# Nanobody mutations against a Rosa RNA recognition motif protein

The target is a putative RNA recognition motif 2, nucleotide-binding alpha-beta plait domain-containing protein from Rosa.

Target sequence: MRRLRKRNGRKRNIGALSRGATGEGGVIPFPSGPDQQQNGSSATTTIMIKNIPNQFRSDLLDILTEHCLVENLDAVVRSDPNKSEFDFVYLPMDFNKNRGSNLGYAFVNFTGAIGAQRFYQRYHNFEWDVEQNKKTCAITCAKIQGKKALIGNFRRKVFRCECDEYLPVVVAPPCDGVSPPKLTPLGKLRGAPKYPTSRLRI

Starting nanobody, numbered sequentially: QVQLQESGGGLVQPGGSLRLSCIASGRTFDILLMGWFRQVPGKERTFVSGIIRGDDTIYYVNSVKGRFTISRDRAKNTVYLQMNSLKPEDTAVYYCAAFVLGERRLYWGQGTQVTVSS

Computed backbone of the complex, before any changes:
């Protein structure tokens, strides 16, 4: 069963061409109606990724890590000092009805706005080709911005999930694609079994 | 669990050529990128060149572009770095690197010395 694997479809992934058509204005604003930044600097570092295939679990970390590695190599070639690094990930899982499936969206924080912009440019409107799933990735600004605010929001939340692998996580040090991400869960488990009963679908 | 073995380093005169080879073994199915870094004593490893498995996208740092050529033998899980028009500033230990999808990390070889000296 194939997961997120590019079948030779990089050239047919029009994302690079679409990105070239729309994303050339320096700091790239994310489309979001009432959530626009006041100062216009597009200091967005936290994104919401929508329309994620429901079978994804660790695939999101693979996507983020590969993206950061490739973008940082590109940056070296361009002599661009800005790194792509992420330091927070939350992929909410369906604990009750479809155990092992995500809810179709995720939150990610990058350490800088340029990293968030690069991910947006590559993955906004990206067509997931997972077992002929036709979902199209959509990326918007998250309402909660920045690592500090995310930690404050989630550290006291109680989650009804089977184990801590379903919780939001902080990544420290930030993951730039070179070293494996080290994950620290946020929040507390309540009423969940001590031993997880679900497994990764991948 | 990927192992990388470099070869092909040595001593050459300025303007000379060397060809580095790196063979990957172990669980090589998920290698996304293979490439080369280099390190002079007292400094951090710096990127030289890399090649992406799927579409053969190739990267070169500007200081070697036009002089170095990276290539790949998919059947042998081997990457090559042809280094032409070598300069004294190319002197370094050259490390093969492989990024393994799913392990989310780079693996390194033991390094091979390249010395450019008259």
């Amino acid at each position: 069963m194939r997961r997120l694997r590019k079948r030779n479809g990089r050239k047919r992934n029009i994302g690079a061409l679409s990105r070239g058509a729309t994303g050339e204005g320096g700091v790239i604003p994310f489309p979001s109606g009432p959530d626009q930044q006041q100062n216009g600097s597009s200091a967005t570092t936290t994104i919401m990724i929508k329309n994620i295939p429901n079978q994804f679990r660790s695939d999101l970390l693979d996507i983020l890590t590969e993206h950061c590695l490739v973008e940082n190599l590109d940056a070296v070639v361009r002599s661009d000092p800005n790194k792509s690094e992420f330091d927070f990930v939350y992929l909410p899982m369906d604990f009750n009805k479809n155990r092992g499936s995500n809810l179709g969206y995720a939150f990610v924080n990058f350490t800088g706005a340029i990293g968030a912009q690069r991910f947006y440019q590559r993955y906004h409107n990206f067509e997931w080709d997972v077992e002929q799933n036709k979902k199209t990735c959509a990326i918007t600004c998250a309402k909660i911005q920045g690592k500090k605010a995310l930690i404050g929001n989630f550290r006291r939340k109680v989650f009804r999930c089977e184990c801590d692998e379903y919780l939001p996580v902080v990544v420290a040090p930030p993951c730039d694609g070179v070293s494996p991400p080290k994950l620290t869960p946020l929040g507390k488990l309540r009423g969940a079994p001590k031993y997880p009963t679900s497994r990764l679908r991948i | 669990q990927v192992q990388l073995q470099e070869s092909g380093g040595g001593l050459v005169q300025p303007g000379g050529s060397l060809r580095l080879s790196c063979i990957a073994s172990g669980r090589t199915f998920d290698i996304l990128l293979m490439g080369w870094f280099r390190q002079v004593p007292g400094k951090e490893r710096t990127f030289v060149s890399g090649i992406i498995r799927g579409d053969d996208t190739i990267y070169y740092v500007n200081s070697v572009k036009g002089r170095f050529t990276i290539s790949r033998d998919r059947a042998k899980n081997t990457v090559y770095l042809q280094m032409n028009s070598l300069k004294p500033e190319d002197t370094a230990v050259y490390y093969c690197a492989a990024f393994v999808l799913g392990e989310r990390r780079l693996y390194w070889g033991q390094g091979t010395q390249v010395t450019v000296s008259s």

All structures and binding outcomes here are computed predictions, not laboratory measurements.

## Glycine 102 to phenylalanine, leucine 106 to arginine

In the nanobody's CDR3, Gly102 grazes target Asp62, while Leu106 packs against target Val178 and shares a backbone hydrogen bond with it. Do these mutations improve or worsen predicted binding?

They worsen it greatly, leaving no reliable pose. Charge may suit Val178 poorly, though either mutation could be responsible.

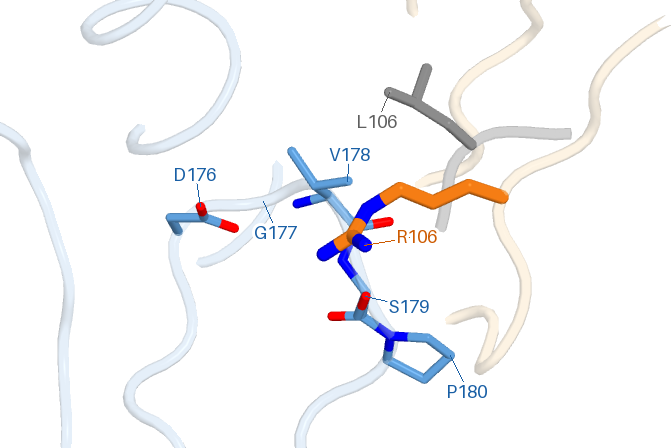
Leucine 106 to arginine, overlaid on the parent's pose near target Asp176 to Pro180, with the old side chain gray, the new orange and the target blue. These views use one predicted model apiece and draw its polar contacts as dashes; the description keeps to bonds found in a majority of the models.

## Isoleucine 52 to serine, leucine 106 to tyrosine

CDR2's Ile52 brushes target Val70, and Leu106 rests on target Val178. Which direction does predicted affinity move?

Sharply downward, with no dependable pose. Tyrosine may be too bulky here, but serine's effect cannot be separated.

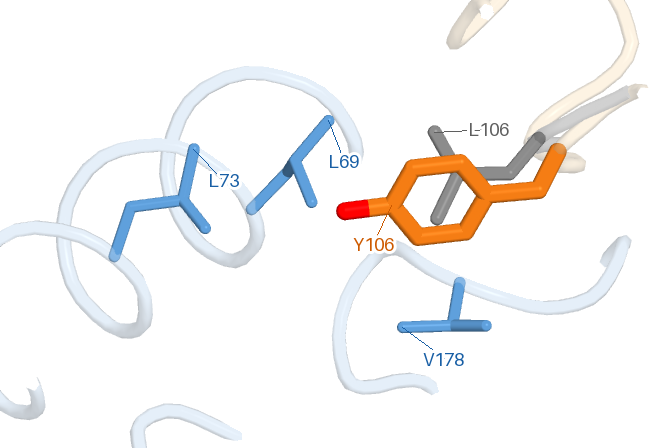
Leucine 106 to tyrosine, overlaid on the parent's pose near target Leu69, Leu73 and Val178.

## Aspartate 55 to glycine

CDR2's Asp55 has no steady target contact. Is this mutant predicted to be affinity-enhancing, affinity-reducing or neutral?

Strongly affinity-reducing, without a trustworthy pose. Contacts do not explain this; glycine might loosen the loop.

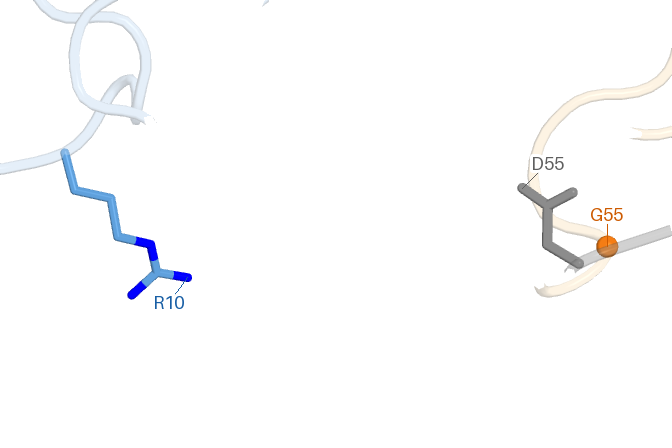
Aspartate 55 to glycine, with target Arg10.

## Tyrosine 59 to lysine

CDR2's Tyr59 lies against Asp74 and Val77 on a target helix. If we make this mutation, do we lose predicted affinity?

No, we gain it, and this mutant becomes the parent. Lys59 forms a salt bridge with Asp74. Elsewhere, Leu106 gains target Leu69 and framework Phe47 loses target Val76. A flexible, positive side chain probably suits this acidic spot better than a ring.

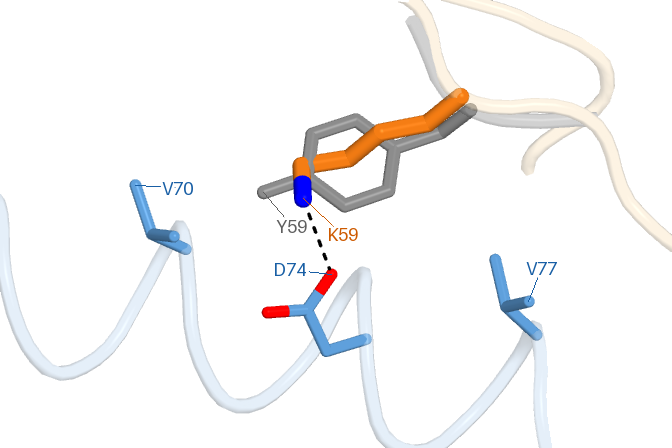
Tyrosine 59 to lysine, with target Val70, Asp74 and Val77.

## Leucine 101 to proline, arginine 104 to methionine

In CDR3, Leu101 packs against target Asp62. Arg104 forms a salt bridge with that aspartate and also touches target Leu61, Thr65 and Pro181. Is this mutant a predicted gain or loss?

Seemingly a gain, and both mutations carry forward. Met104 gives up the salt bridge but nestles among target Leu61, Phe86, Cys175, Pro181 and Leu183. Pro101 only skims target Met1 and Asp62, while Gly102 gains a backbone hydrogen bond to Asp62. Filling a hydrophobic pocket plausibly helps, though proline may contribute by shaping the loop.

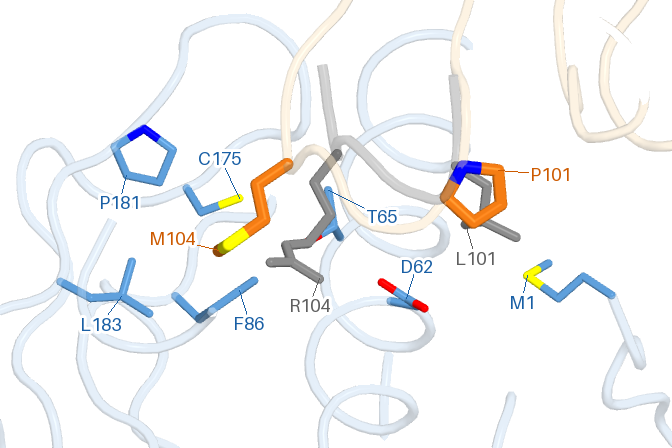
Arginine 104 to methionine and leucine 101 to proline, with target Asp62, Phe86, Cys175, Pro181 and Leu183.

## Aspartate 30 to methionine, methionine 104 to asparagine

CDR1's Asp30 grazes target Met1, and Met104 occupies the hydrophobic pocket. Do these mutations improve or worsen modelled binding?

They worsen it severely, and no convincing pose emerges. Short, polar asparagine probably fits the pocket badly, although Met30 could share the blame.

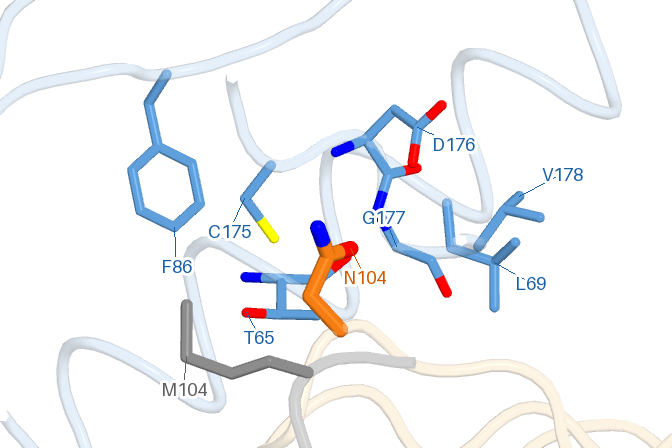
Methionine 104 to asparagine, overlaid on the parent's pose near target Thr65, Phe86 and Cys175.

## Arginine 53 to asparagine

CDR2's Arg53 makes no lasting target contact. Which way does predicted affinity move?

Far downward, with the pose left uncertain. Contacts offer no explanation, though an indirect role in loop shape or charge is possible.

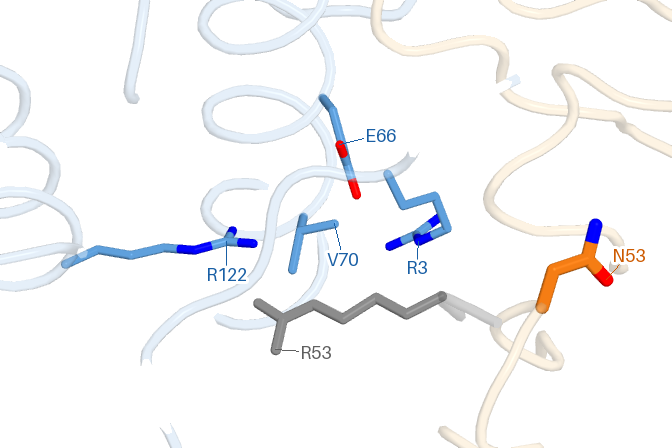
Arginine 53 to asparagine, overlaid on the parent's pose near target Arg3, Glu66, Val70 and Arg122.

## Methionine 104 to leucine, arginine 105 to lysine

Met104 fills the pocket, and neighboring Arg105 lies along Ser179 and Pro180 in a target loop. Is this mutant computed to be affinity-enhancing, affinity-reducing or neutral?

Affinity-reducing. Leu104 keeps target Pro181 and Leu183 and adds Thr65, but misses Leu61, Phe86 and Cys175. Lys105 retains only Pro180. Branched leucine may lack methionine's reach, though both positions lose packing.

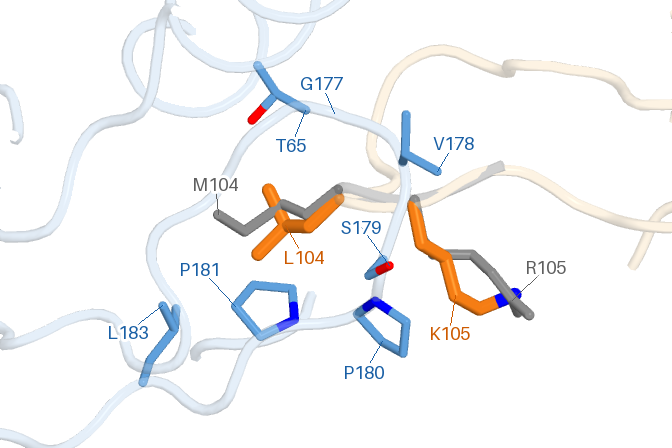
Methionine 104 to leucine and arginine 105 to lysine, with target Thr65, Pro180, Pro181 and Leu183.

## Lysine 59 to leucine, glutamate 103 to aspartate

Lys59 pairs with target Asp74, while CDR3's Glu103 has no steady partner. Do we lose predicted affinity?

No, it is roughly kept, and the parent stays. The pose shifts, Leu59 packs against target Leu73, and Asp103 remains unengaged. Hydrophobic packing may compensate for the salt bridge, which therefore seems replaceable.

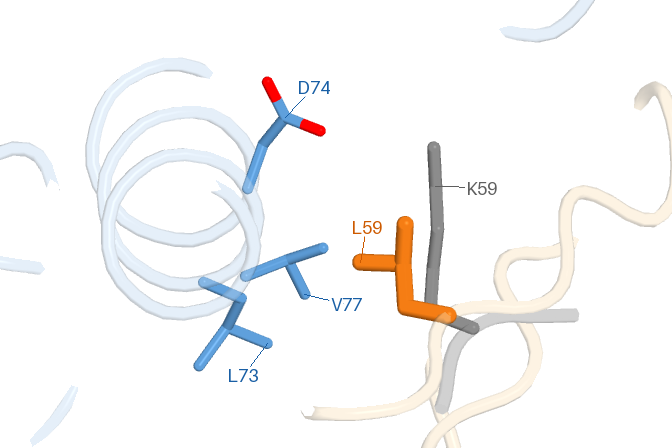
Lysine 59 to leucine, with target Leu73, Asp74 and Val77.

## Proline 101 to arginine, arginine 105 to phenylalanine

Pro101 skims target Met1 and Asp62, and Arg105 rests on target Ser179 and Pro180. Is this mutant a gain or a loss for predicted binding?

Apparently a gain, making it the new parent. Phe105 covers the same two residues, and Arg101 finds no steady contact. Ile52 loses target Val70, and Gly102 loses its hydrogen bond to target Asp62. Aromatic rings pack well against proline, which may explain the gain, but neither mutation is tested alone.

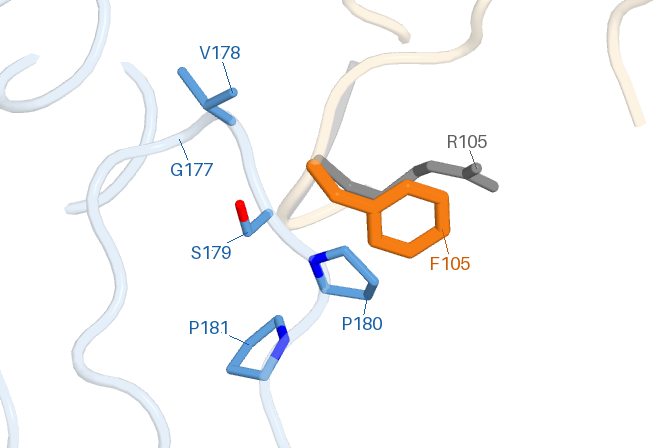
Arginine 105 to phenylalanine, with target Gly177 to Pro181.

## Phenylalanine 99 to tryptophan, leucine 106 to threonine

CDR3's Phe99 sits on target Thr65, Glu66 and Leu69. Leu106 packs against target Leu69 and Val178, with a backbone hydrogen bond to the latter. Does modelled binding improve or worsen?

It worsens. Trp99 keeps only Leu69, and CDR1's Leu32 loses target Glu66. Thr106 keeps the backbone bond and adds hydrogen bonds to target Gly177, but loses leucine's packing. Gly102 regains its bond to target Asp62. The added hydrogen bonds apparently cannot offset the lost packing.

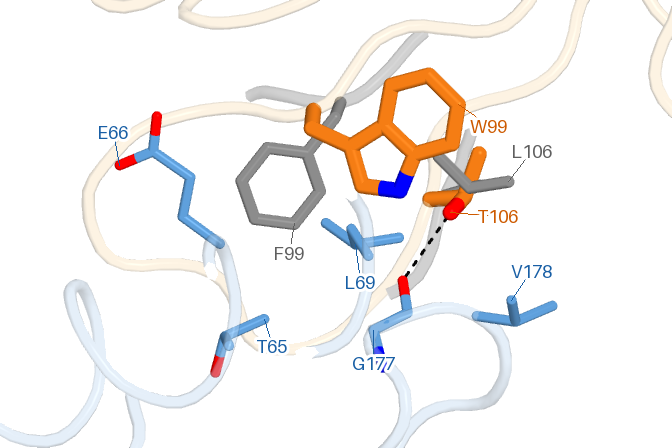
Phenylalanine 99 to tryptophan and leucine 106 to threonine, with target Thr65, Glu66, Leu69, Gly177 and Val178.

## Glycine 102 to serine

Gly102 makes only glancing contact with target Asp62. Which direction does predicted affinity move?

It stays about level, so the parent stands. Ser102 hydrogen-bonds to Asp62, perhaps gaining little because water offers similar bonds.

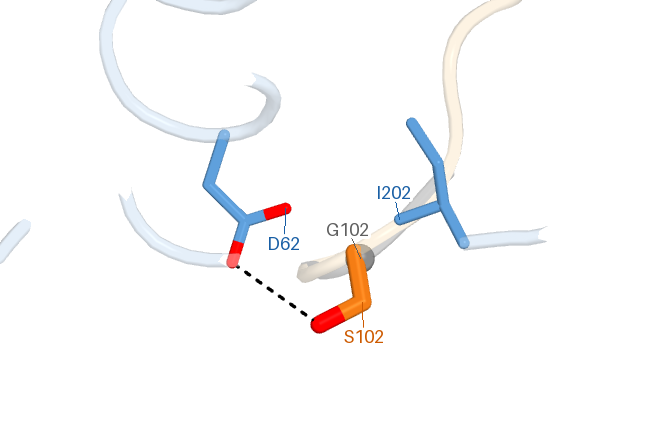
Glycine 102 to serine, with target Asp62 and Ile202.

## Phenylalanine 105 to tyrosine

Phe105 covers target Ser179 and Pro180. Is this mutant predicted to be affinity-enhancing, affinity-reducing or neutral?

Neutral, and it is not carried forward. Tyr105 keeps both contacts, suggesting that the ring does the packing and the hydroxyl adds little.

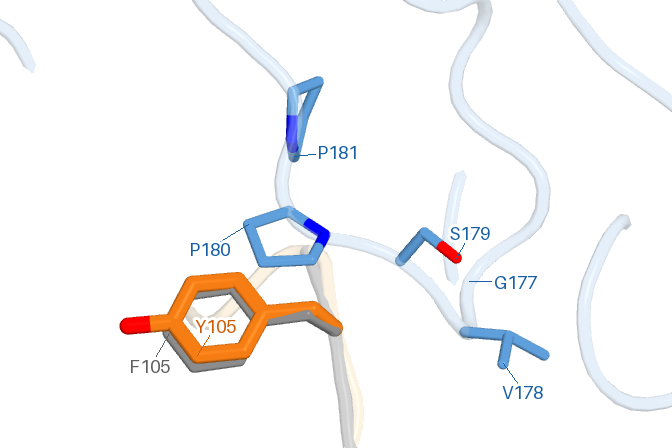
Phenylalanine 105 to tyrosine, with the parent overlaid on the mutant's pose near target Ser179 and Pro180.

## Isoleucine 52 to valine, phenylalanine 99 to tyrosine

Ile52 brushes target Val70, and Phe99 contacts target Thr65, Glu66 and Leu69. Do we lose predicted affinity?

No, it roughly holds, and the parent remains. Tyr99 preserves all three contacts, Val52 has no steady partner, and Leu32 loses target Glu66. These conservative mutations probably leave the main packing intact.

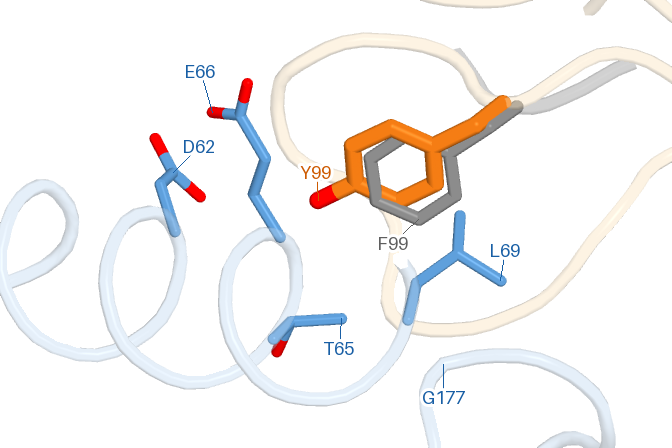
Phenylalanine 99 to tyrosine, with target Thr65, Glu66 and Leu69.

## Phenylalanine 99 to leucine, leucine 106 to histidine

Both residues touch target Leu69. Phe99 also meets target Thr65 and Glu66, and Leu106 holds target Val178. Is this mutant a predicted gain or loss?

Seemingly a heavy loss, with no credible pose. Polar histidine may fit poorly between Leu69 and Val178, though this pair alone cannot isolate the cause.

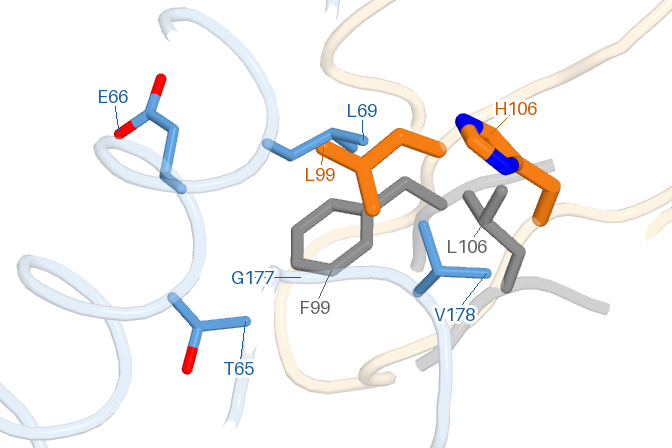
Leucine 106 to histidine and phenylalanine 99 to leucine, with target Thr65, Glu66, Leu69 and Val178.

## Glycine 102 to leucine, phenylalanine 105 to asparagine

Gly102 grazes target Asp62, and Phe105 lies over target Ser179 and Pro180. Does predicted binding improve or worsen?

It worsens. Asn105 retains both contacts, and Leu102's backbone hydrogen-bonds to Asp62. Ile52 and Lys59 gain packing on target Val70 and Asp74 respectively, while Leu32 loses target Glu66. The contacts give no clear cause; losing the ring or restricting the loop could each matter.

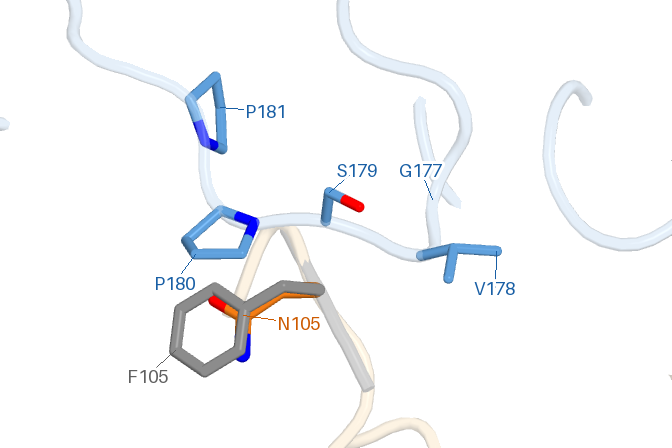
Phenylalanine 105 to asparagine, with target Gly177 to Pro181.

## Phenylalanine 99 to leucine

Phe99 spans target Thr65, Glu66 and Leu69. Which way does predicted affinity move with this mutation alone?

Hardly anywhere, so the parent is kept. Leu99 loses only Thr65, while nanobody Leu33, Ile52 and Lys59 gain packing on target Leu69, Val70 and Asp74 respectively. A ring seems optional here, which points to His106 as the likely cause of the earlier pair's loss.

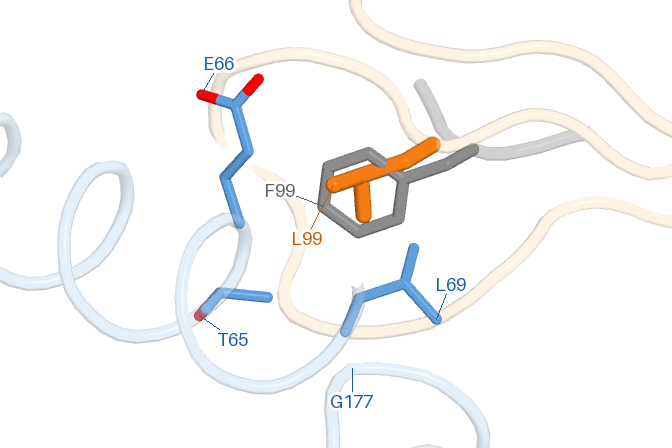
Phenylalanine 99 to leucine, with target Thr65, Glu66 and Leu69.

## The final design

The best design is predicted to bind far better than the start, with a confidently modelled interface. Its net mutations are tyrosine 59 to lysine, leucine 101 to arginine, arginine 104 to methionine and arginine 105 to phenylalanine.

Final sequence: QVQLQESGGGLVQPGGSLRLSCIASGRTFDILLMGWFRQVPGKERTFVSGIIRGDDTIKYVNSVKGRFTISRDRAKNTVYLQMNSLKPEDTAVYYCAAFVRGEMFLYWGQGTQVTVSS

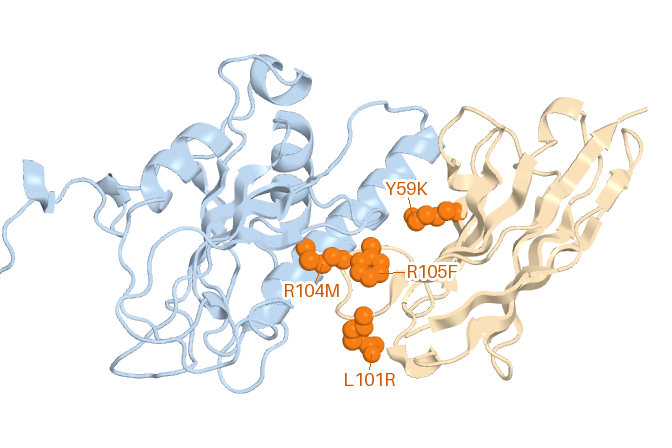
The final complex, with the target pale blue, the nanobody pale orange and the side chains that differ from the start as orange spheres.

## What this target wants

The predictions favor a largely hydrophobic CDR3 spanning the target's helical surface and its Cys175 to Pro181 loop. Nanobody position 104 does best with flexible methionine, reaching target Phe86, Cys175, Pro181 and Leu183. Position 105 suits phenylalanine or tyrosine against target Pro180. Position 106 favors leucine, packed on target Leu69 and Val178 with its backbone bonded to Val178. Position 99 accepts phenylalanine, tyrosine or leucine.

Along the target's helical surface, nanobody Leu32 meets Glu66, Leu33 meets Leu73, and Phe47 meets Leu73 and Val76. Position 59 favors lysine opposite target Asp74, with leucine apparently a workable alternative.

The predictions argue against trading packing for hydrogen bonds, and against the tested replacements at 106 or shorter side chains at 104, although these all come paired with other mutations. They also favor keeping nanobody Arg53 and Asp55, where single mutations are costly despite the absence of steady target contacts.